How does a small helical protein hold on to a surface that is oily in the middle and polar around the edges? It has to cover the hydrocarbon while offering partners to the polar groups it takes away from water. That is the problem posed by our target, an RNA-binding protein from Bdellovibrio bacteriovorus, or possibly one domain of it.

The target sequence: MLAENMTQDADIRDRLAKVLESVIQEMTSCYEQVEVTFAAGDKTTVYKVTVPQEFRGKLIGSQGKNITSLRNIIGAMAGNHGFRAIIELVI

Our starting binder, a 93-residue miniprotein: SESPNELLEKAFAILWAYADEENQRKLVRILRKYMRLQAEGKMEKDIFENFEDELREMVDELEEGEPRFSEEPREEALELLEEFREKIEEEEQ

Here is the predicted structure of the unmutated complex.
């Protein structure tokens, strides 16, 4: 079931992009200029996150705590669907 | 040995993997709330306990509504949540 869900889930990668966008909007209170795009490979999907410069501190958090939590959660969600997610903050 | 945050994050991911679309939306609402509180610097013991309580409620929802949420994934999620409680009591005392 999960393996077949991976092959039918070209949209699971898109759904995780939307989850990521929604969570970042909530974390930063930046609702209009958060962009999440992704490039999907066979085993790894790279999510590229763009936020305005003034909101990056909230996204990263003290010593990277916030972005680390987000990476852990999205990574585990992707892993349960059979792929690896990498979150890259575009500067 | 995993941090309390990592235990909740792993439990969340198990629930996500077995949730239908409606319950995935509920999980996203929970995640948004607690990531906002973390970003605001407001995560304290009672807020972590509330997060865990919401995840335990989701365990019940999935057990009732999702046949694939069988004994093994349910027990794994519950073990993570129990380990979380043990850790926050050690760290908060």

Every structure and every verdict on binding here comes from computation, not experiment.

The binder's first helix lays Phe12 and Trp16 against a patch that includes target Leu16, Ile73 and Met77. Its second helix covers target Val19, Val23 and Met27, and offers Arg32 and Arg36 to target Glu26. At each step, a script makes swaps in the best design so far, which we call the template.

## Step 1: Arg68

We evaluate alanine in place of Arg68, and the predicted effect on binding is neutral. Neither residue keeps in touch with the target from this binder loop, which probably explains the indifference. The template stands.

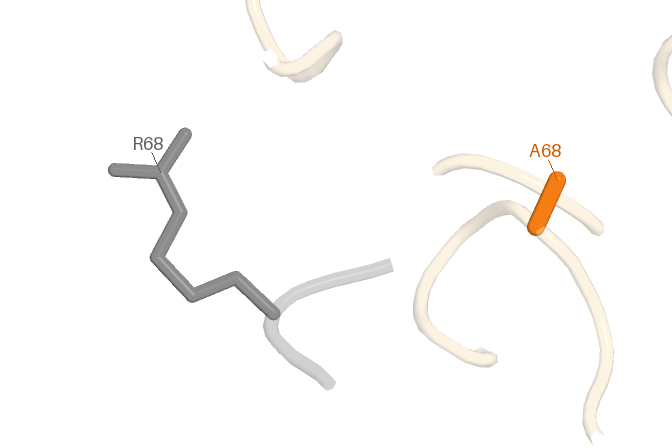
Alanine in place of Arg68, with no target residue near enough to draw; close-ups show old side chains gray, new ones orange and target residues blue. In every panel, a dashed line is a polar contact in that particular model; the text goes by what most predictions agree on, which may be fewer bonds.

## Step 2: Tyr34

With phenylalanine in place of Tyr34, the binder is predicted to underperform the template. Neither ring holds a lasting contact with the target, yet binder Phe12 loses target Ile73 and Met77, and binder Ala13 loses target Ala76. The second helix gains some contacts, so removing the hydroxyl may shift how the binder sits. We keep tyrosine.

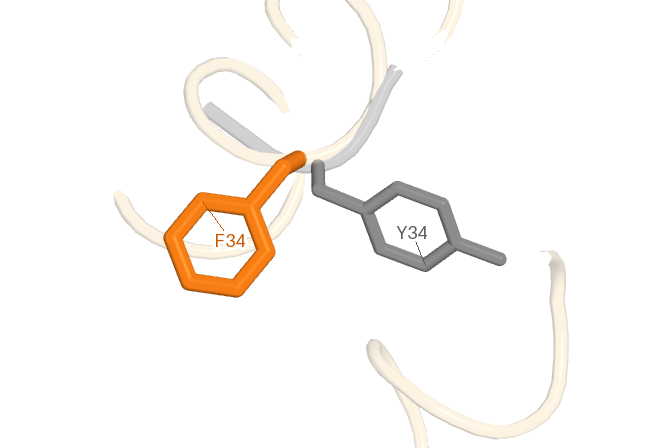
Phenylalanine in place of Tyr34, with no target residue near enough to draw.

## Step 3: Glu9

Glutamine in place of Glu9 seems, in the model, not to matter for binding. The glutamate hydrogen-bonds to target Ser69 and Asn72, while the amide bonds to the Ser69 backbone and still leans on target Ile73. The charge appears dispensable, but the template is unchanged.

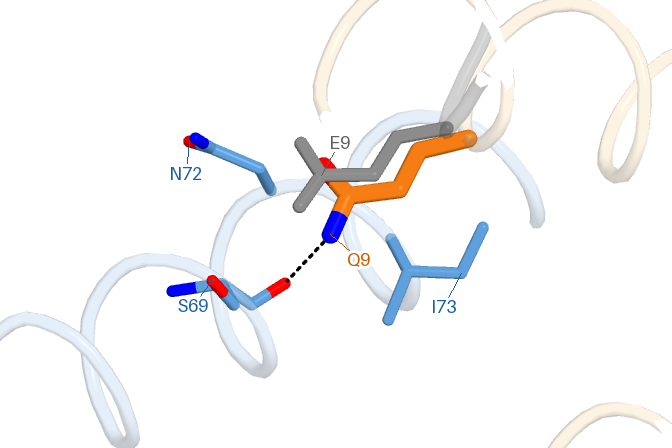
Glutamine in place of Glu9, beside target Ser69, Asn72 and Ile73.

## Step 4: Ala17

Against the template, serine in place of Ala17 is predicted to make a better binder. Alanine, in the first helix, simply rests against target Asn80. Serine hydrogen-bonds to both Asn80 and target His81, so a small hydroxyl plausibly satisfies this polar edge without crowding it. This becomes the template.

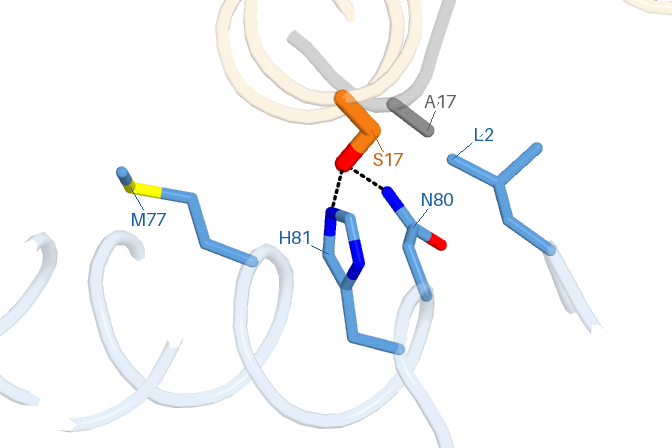
Serine in place of Ala17, among target Leu2, Met77, Asn80 and His81.

## Step 5: Tyr18, Gln24 and Arg36

With phenylalanine in place of Tyr18, glutamate in place of Gln24 and histidine in place of Arg36, the binder is expected to grip about as tightly as the template. Binder Glu24 gains a salt bridge to target Arg15, as does binder Glu40 to target Lys58. His36 trades the salt bridge with target Glu26 for a hydrogen bond to its backbone, and Phe18 lets go of target Leu2. Gains and losses may cancel, and nothing is kept.

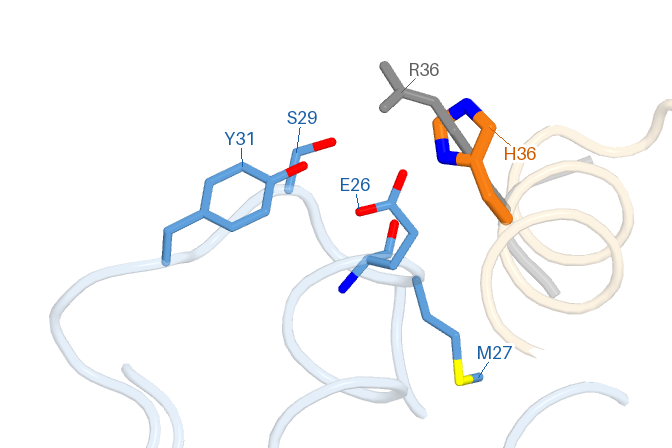
Histidine in place of Arg36, near target Glu26, Met27, Ser29 and Tyr31.

## Step 6: Arg32

For threonine in place of Arg32, the computed call is unfavorable. Arginine reaches from the second helix to hydrogen-bond with target Ser22 and pair with target Glu26. Threonine touches both but bonds to neither, probably because it is too short. Arginine stays.

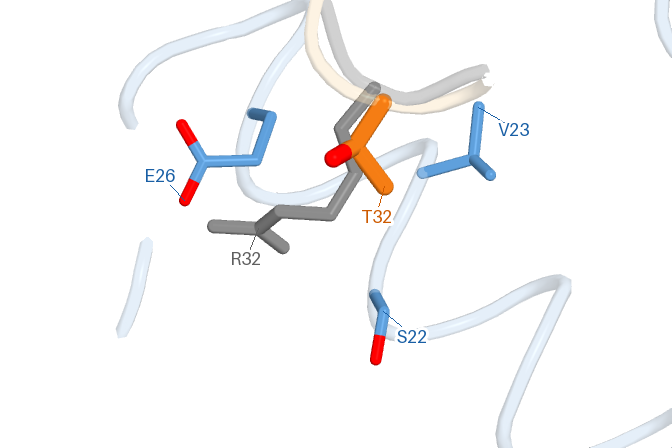
Threonine in place of Arg32, facing target Ser22, Val23 and Glu26.

## Step 7: Glu9, Ile14 and Met35

We assess glycine in place of Glu9, histidine in place of Ile14 and histidine in place of Met35, and the predicted binding falls far below the template's. Glycine gives up the bonds to target Ser69 and Asn72, while position 14 only grazes the target either way. His35 bonds to Ser69 but loses target Leu70. A polar ring may suit this oily spot less than flexible methionine, though we cannot single out one swap. All are dropped.

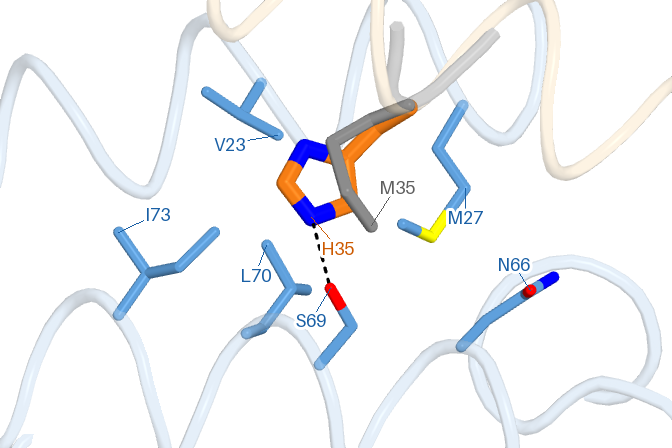
Histidine in place of Met35, among target Val23, Met27, Asn66, Ser69, Leu70 and Ile73.

## Step 8: Arg32

Lysine in place of Arg32 appears to make no difference to modelled binding. The salt bridge to target Glu26 disappears, but lysine, unlike threonine, keeps a hydrogen bond to target Ser22. That suggests reaching Ser22 matters more than pairing charges. The template stands.

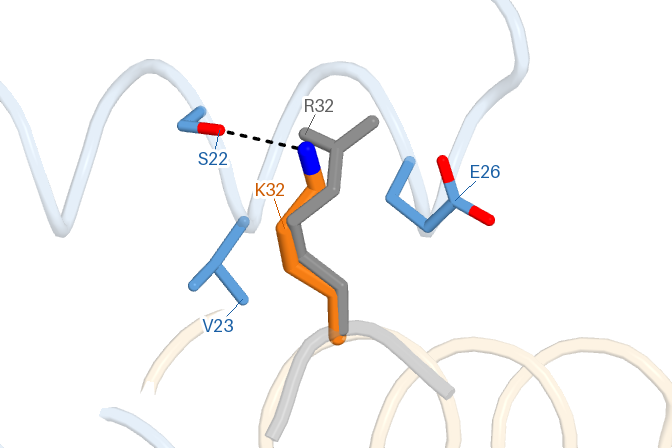
Lysine in place of Arg32, facing target Ser22, Val23 and Glu26.

## Step 9: Tyr18

Phenylalanine in place of Tyr18, now alone, is predicted to leave binding essentially unchanged. The contact with a target loop at Leu2 goes, so it seems to contribute little. Tyrosine remains.

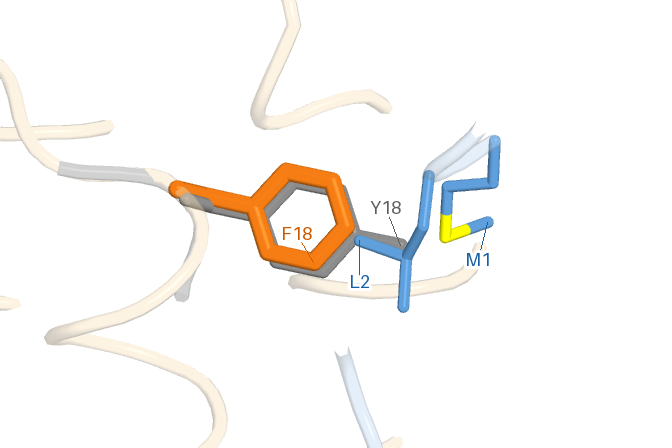
Phenylalanine in place of Tyr18, near target Met1 and Leu2.

## Step 10: Phe12, Ser17 and Tyr18

Given tyrosine in place of Phe12, leucine in place of Ser17 and aspartate in place of Tyr18, the binder is expected to grip far more loosely than the template. Tyr12 still covers target Ile73 and also meets Met77. But Leu17 cannot make serine's bonds to target Asn80 and His81, Asp18 leaves target Leu2, and binder Trp16 and Val28 lose hydrophobic contacts. The missing hydroxyl is one suspect among several, and we discard the set.

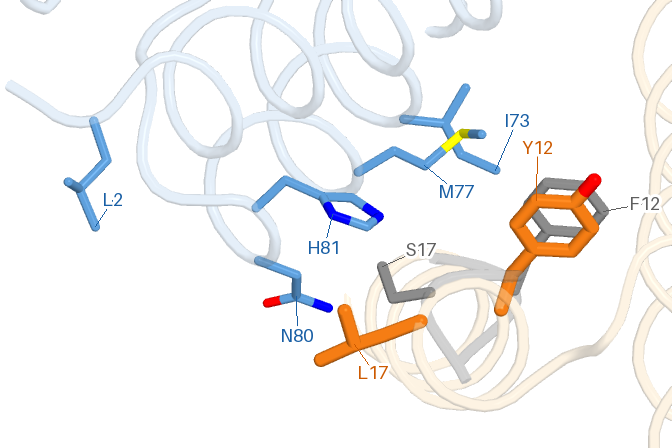
Leucine in place of Ser17 and tyrosine in place of Phe12, with target Leu2, Ile73, Met77, Asn80 and His81.

## Step 11: Arg36

We evaluate methionine in place of Arg36, and the prediction is strongly unfavorable. Methionine still lies against target Glu26, but the salt bridge is gone. Histidine, tolerated here alongside other swaps, at least bonded to that residue's backbone, so this position probably needs a polar link. We keep arginine.

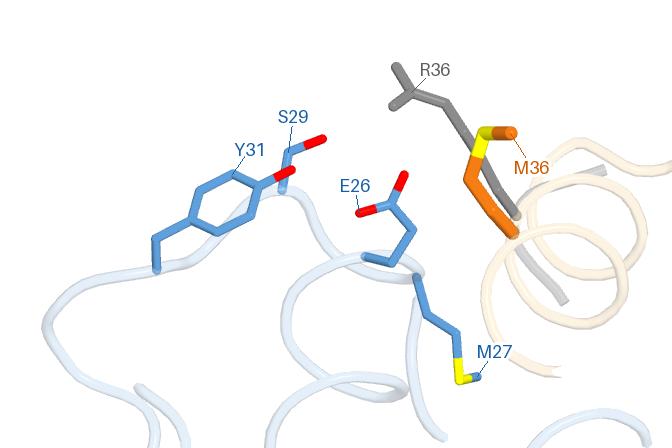
Methionine in place of Arg36, near target Glu26, Met27, Ser29 and Tyr31.

## Step 12: Gln38, Asp60 and Arg85

With arginine in place of Gln38, glutamate in place of Asp60 and glutamate in place of Arg85, the binder is predicted to outperform the template. Arg38 keeps a hydrogen bond to target Ser69 and exchanges the one to Asn66 for one to the target's Lys65 backbone. Binder Met35 now touches Asn66. Positions 60 and 85, in the third and fourth helices, stay clear of the target but could act through helix stability or overall charge. The credit belongs to the set, which forms our new template.

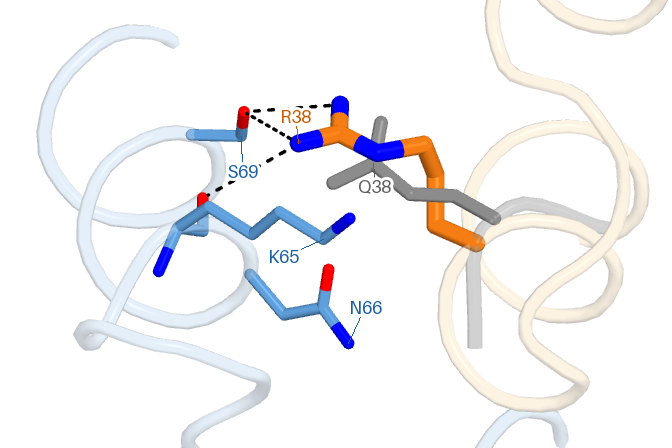
Arginine in place of Gln38, beside target Lys65, Asn66 and Ser69.

## Step 13: Tyr34

Phenylalanine in place of Tyr34, on this template, seems to hurt predicted binding badly. Tyrosine only brushes target Ser69 and Ile73, yet without it binder Arg38 loses its bond to target Lys65, and binder Tyr18 loses target Leu2. Direct contacts again fail to explain the cost, so the hydroxyl may help position the helices. Tyrosine stays.

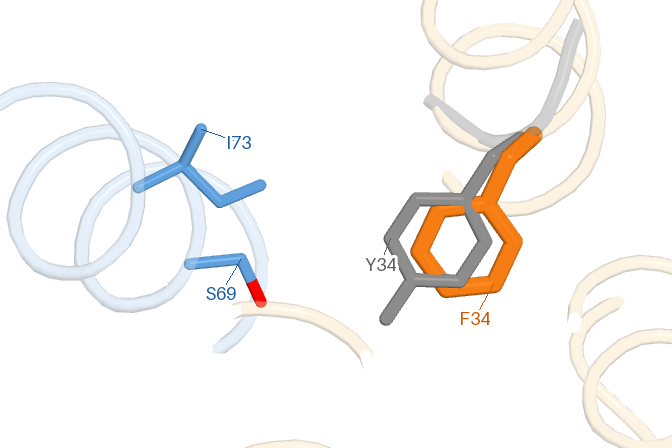
Phenylalanine in place of Tyr34, near target Ser69 and Ile73.

## Step 14: Glu9, Arg32 and Arg38

Glycine in place of Glu9, glutamate in place of Arg32 and histidine in place of Arg38 are predicted to leave the binder about as good as the template. Glu32 puts a negative charge beside target Glu26 but preserves a hydrogen bond to Ser22, consistent with the lysine result. Gly9 and His38 give up their bonds to target Ser69, while binder Asn5 bonds to Ser69 and Asn72, perhaps compensating. Nothing is carried forward.

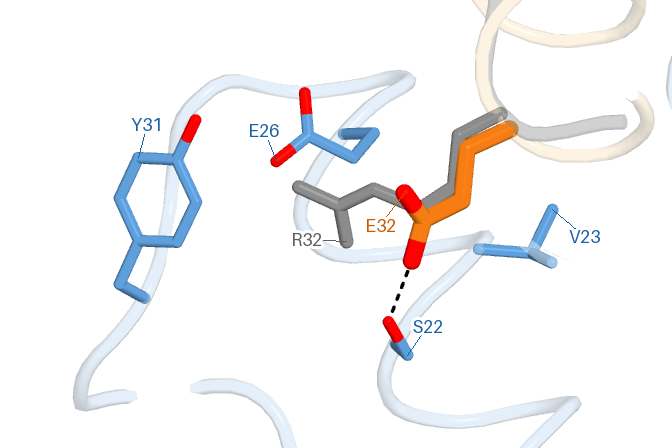
Glutamate in place of Arg32, with target Ser22, Val23, Glu26 and Tyr31.

## Step 15: Ser17, Asp20 and Arg68

With alanine in place of Ser17, serine in place of Asp20 and proline in place of Arg68, the expected grip is looser than the template's. The two loop positions have no lasting target contact before or after, while Ala17 forfeits the hydrogen bond to target Asn80. That fits step 4, although the loop swaps may contribute. The template stands.

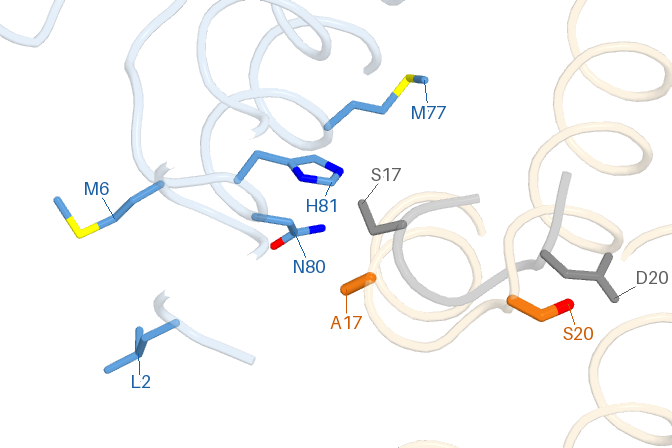
Alanine in place of Ser17 and serine in place of Asp20, with target Leu2, Met6, Met77, Asn80 and His81.

## Step 16: Ser17, Gln24 and Arg32

For phenylalanine in place of Ser17, threonine in place of Gln24 and phenylalanine in place of Arg32, the computed call is strongly unfavorable. The model cannot place this binder reliably, so we have no new contacts to read. The old side chains bonded to target Asn80, Arg15 and Ser22, respectively, and losing them together may be too much. We discard the set.

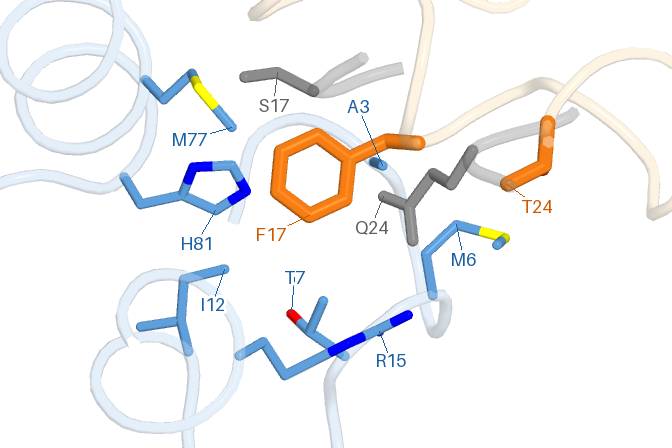
Phenylalanine in place of Ser17 and threonine in place of Gln24, laid onto the template's pose near target Ala3, Met6, Thr7, Ile12, Arg15, Met77 and His81.

## What the target asks for

The best design is the template from step 12, carrying Ser17, Arg38, Glu60 and Glu85. It is predicted to bind far better than the start, with a confidently modelled interface.

Its sequence: SESPNELLEKAFAILWSYADEENQRKLVRILRKYMRLRAEGKMEKDIFENFEDELREMVEELEEGEPRFSEEPREEALELLEEFEEKIEEEEQ

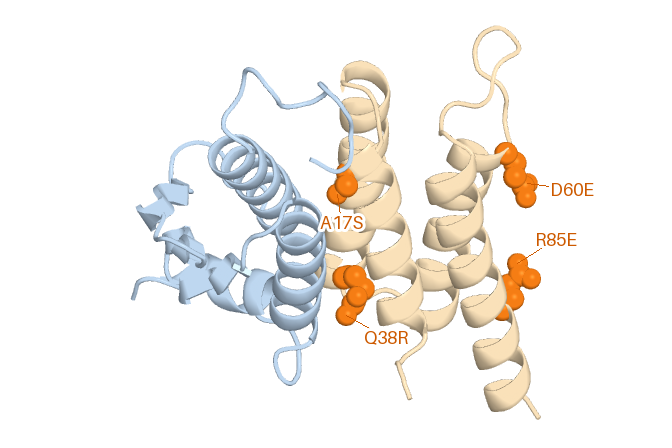
The final complex, with the target pale blue, the binder pale orange and side chains that differ from the start as orange spheres.

The predictions favor a hydrophobic center, with binder Phe12, Ala13, Trp16, Val28, Leu31 and Met35 covering the target's oily helix faces, though most of these were never varied. Around it, they favor a small hydroxyl at binder position 17 for target Asn80, a polar side chain at 32 long enough to reach target Ser22, and arginine at 36 for target Glu26. Arginine at 38 serves target Lys65 and Ser69, but earns its place only in company with Glu60 and Glu85. Binder positions 9 and 18 look more forgiving.

The predictions argue against threonine at 32, methionine at 36 and, less certainly, bulky hydrophobic residues at 17 or histidine at 35. They also favor keeping the hydroxyl of binder Tyr34, a reminder that a residue can matter while hardly meeting the target.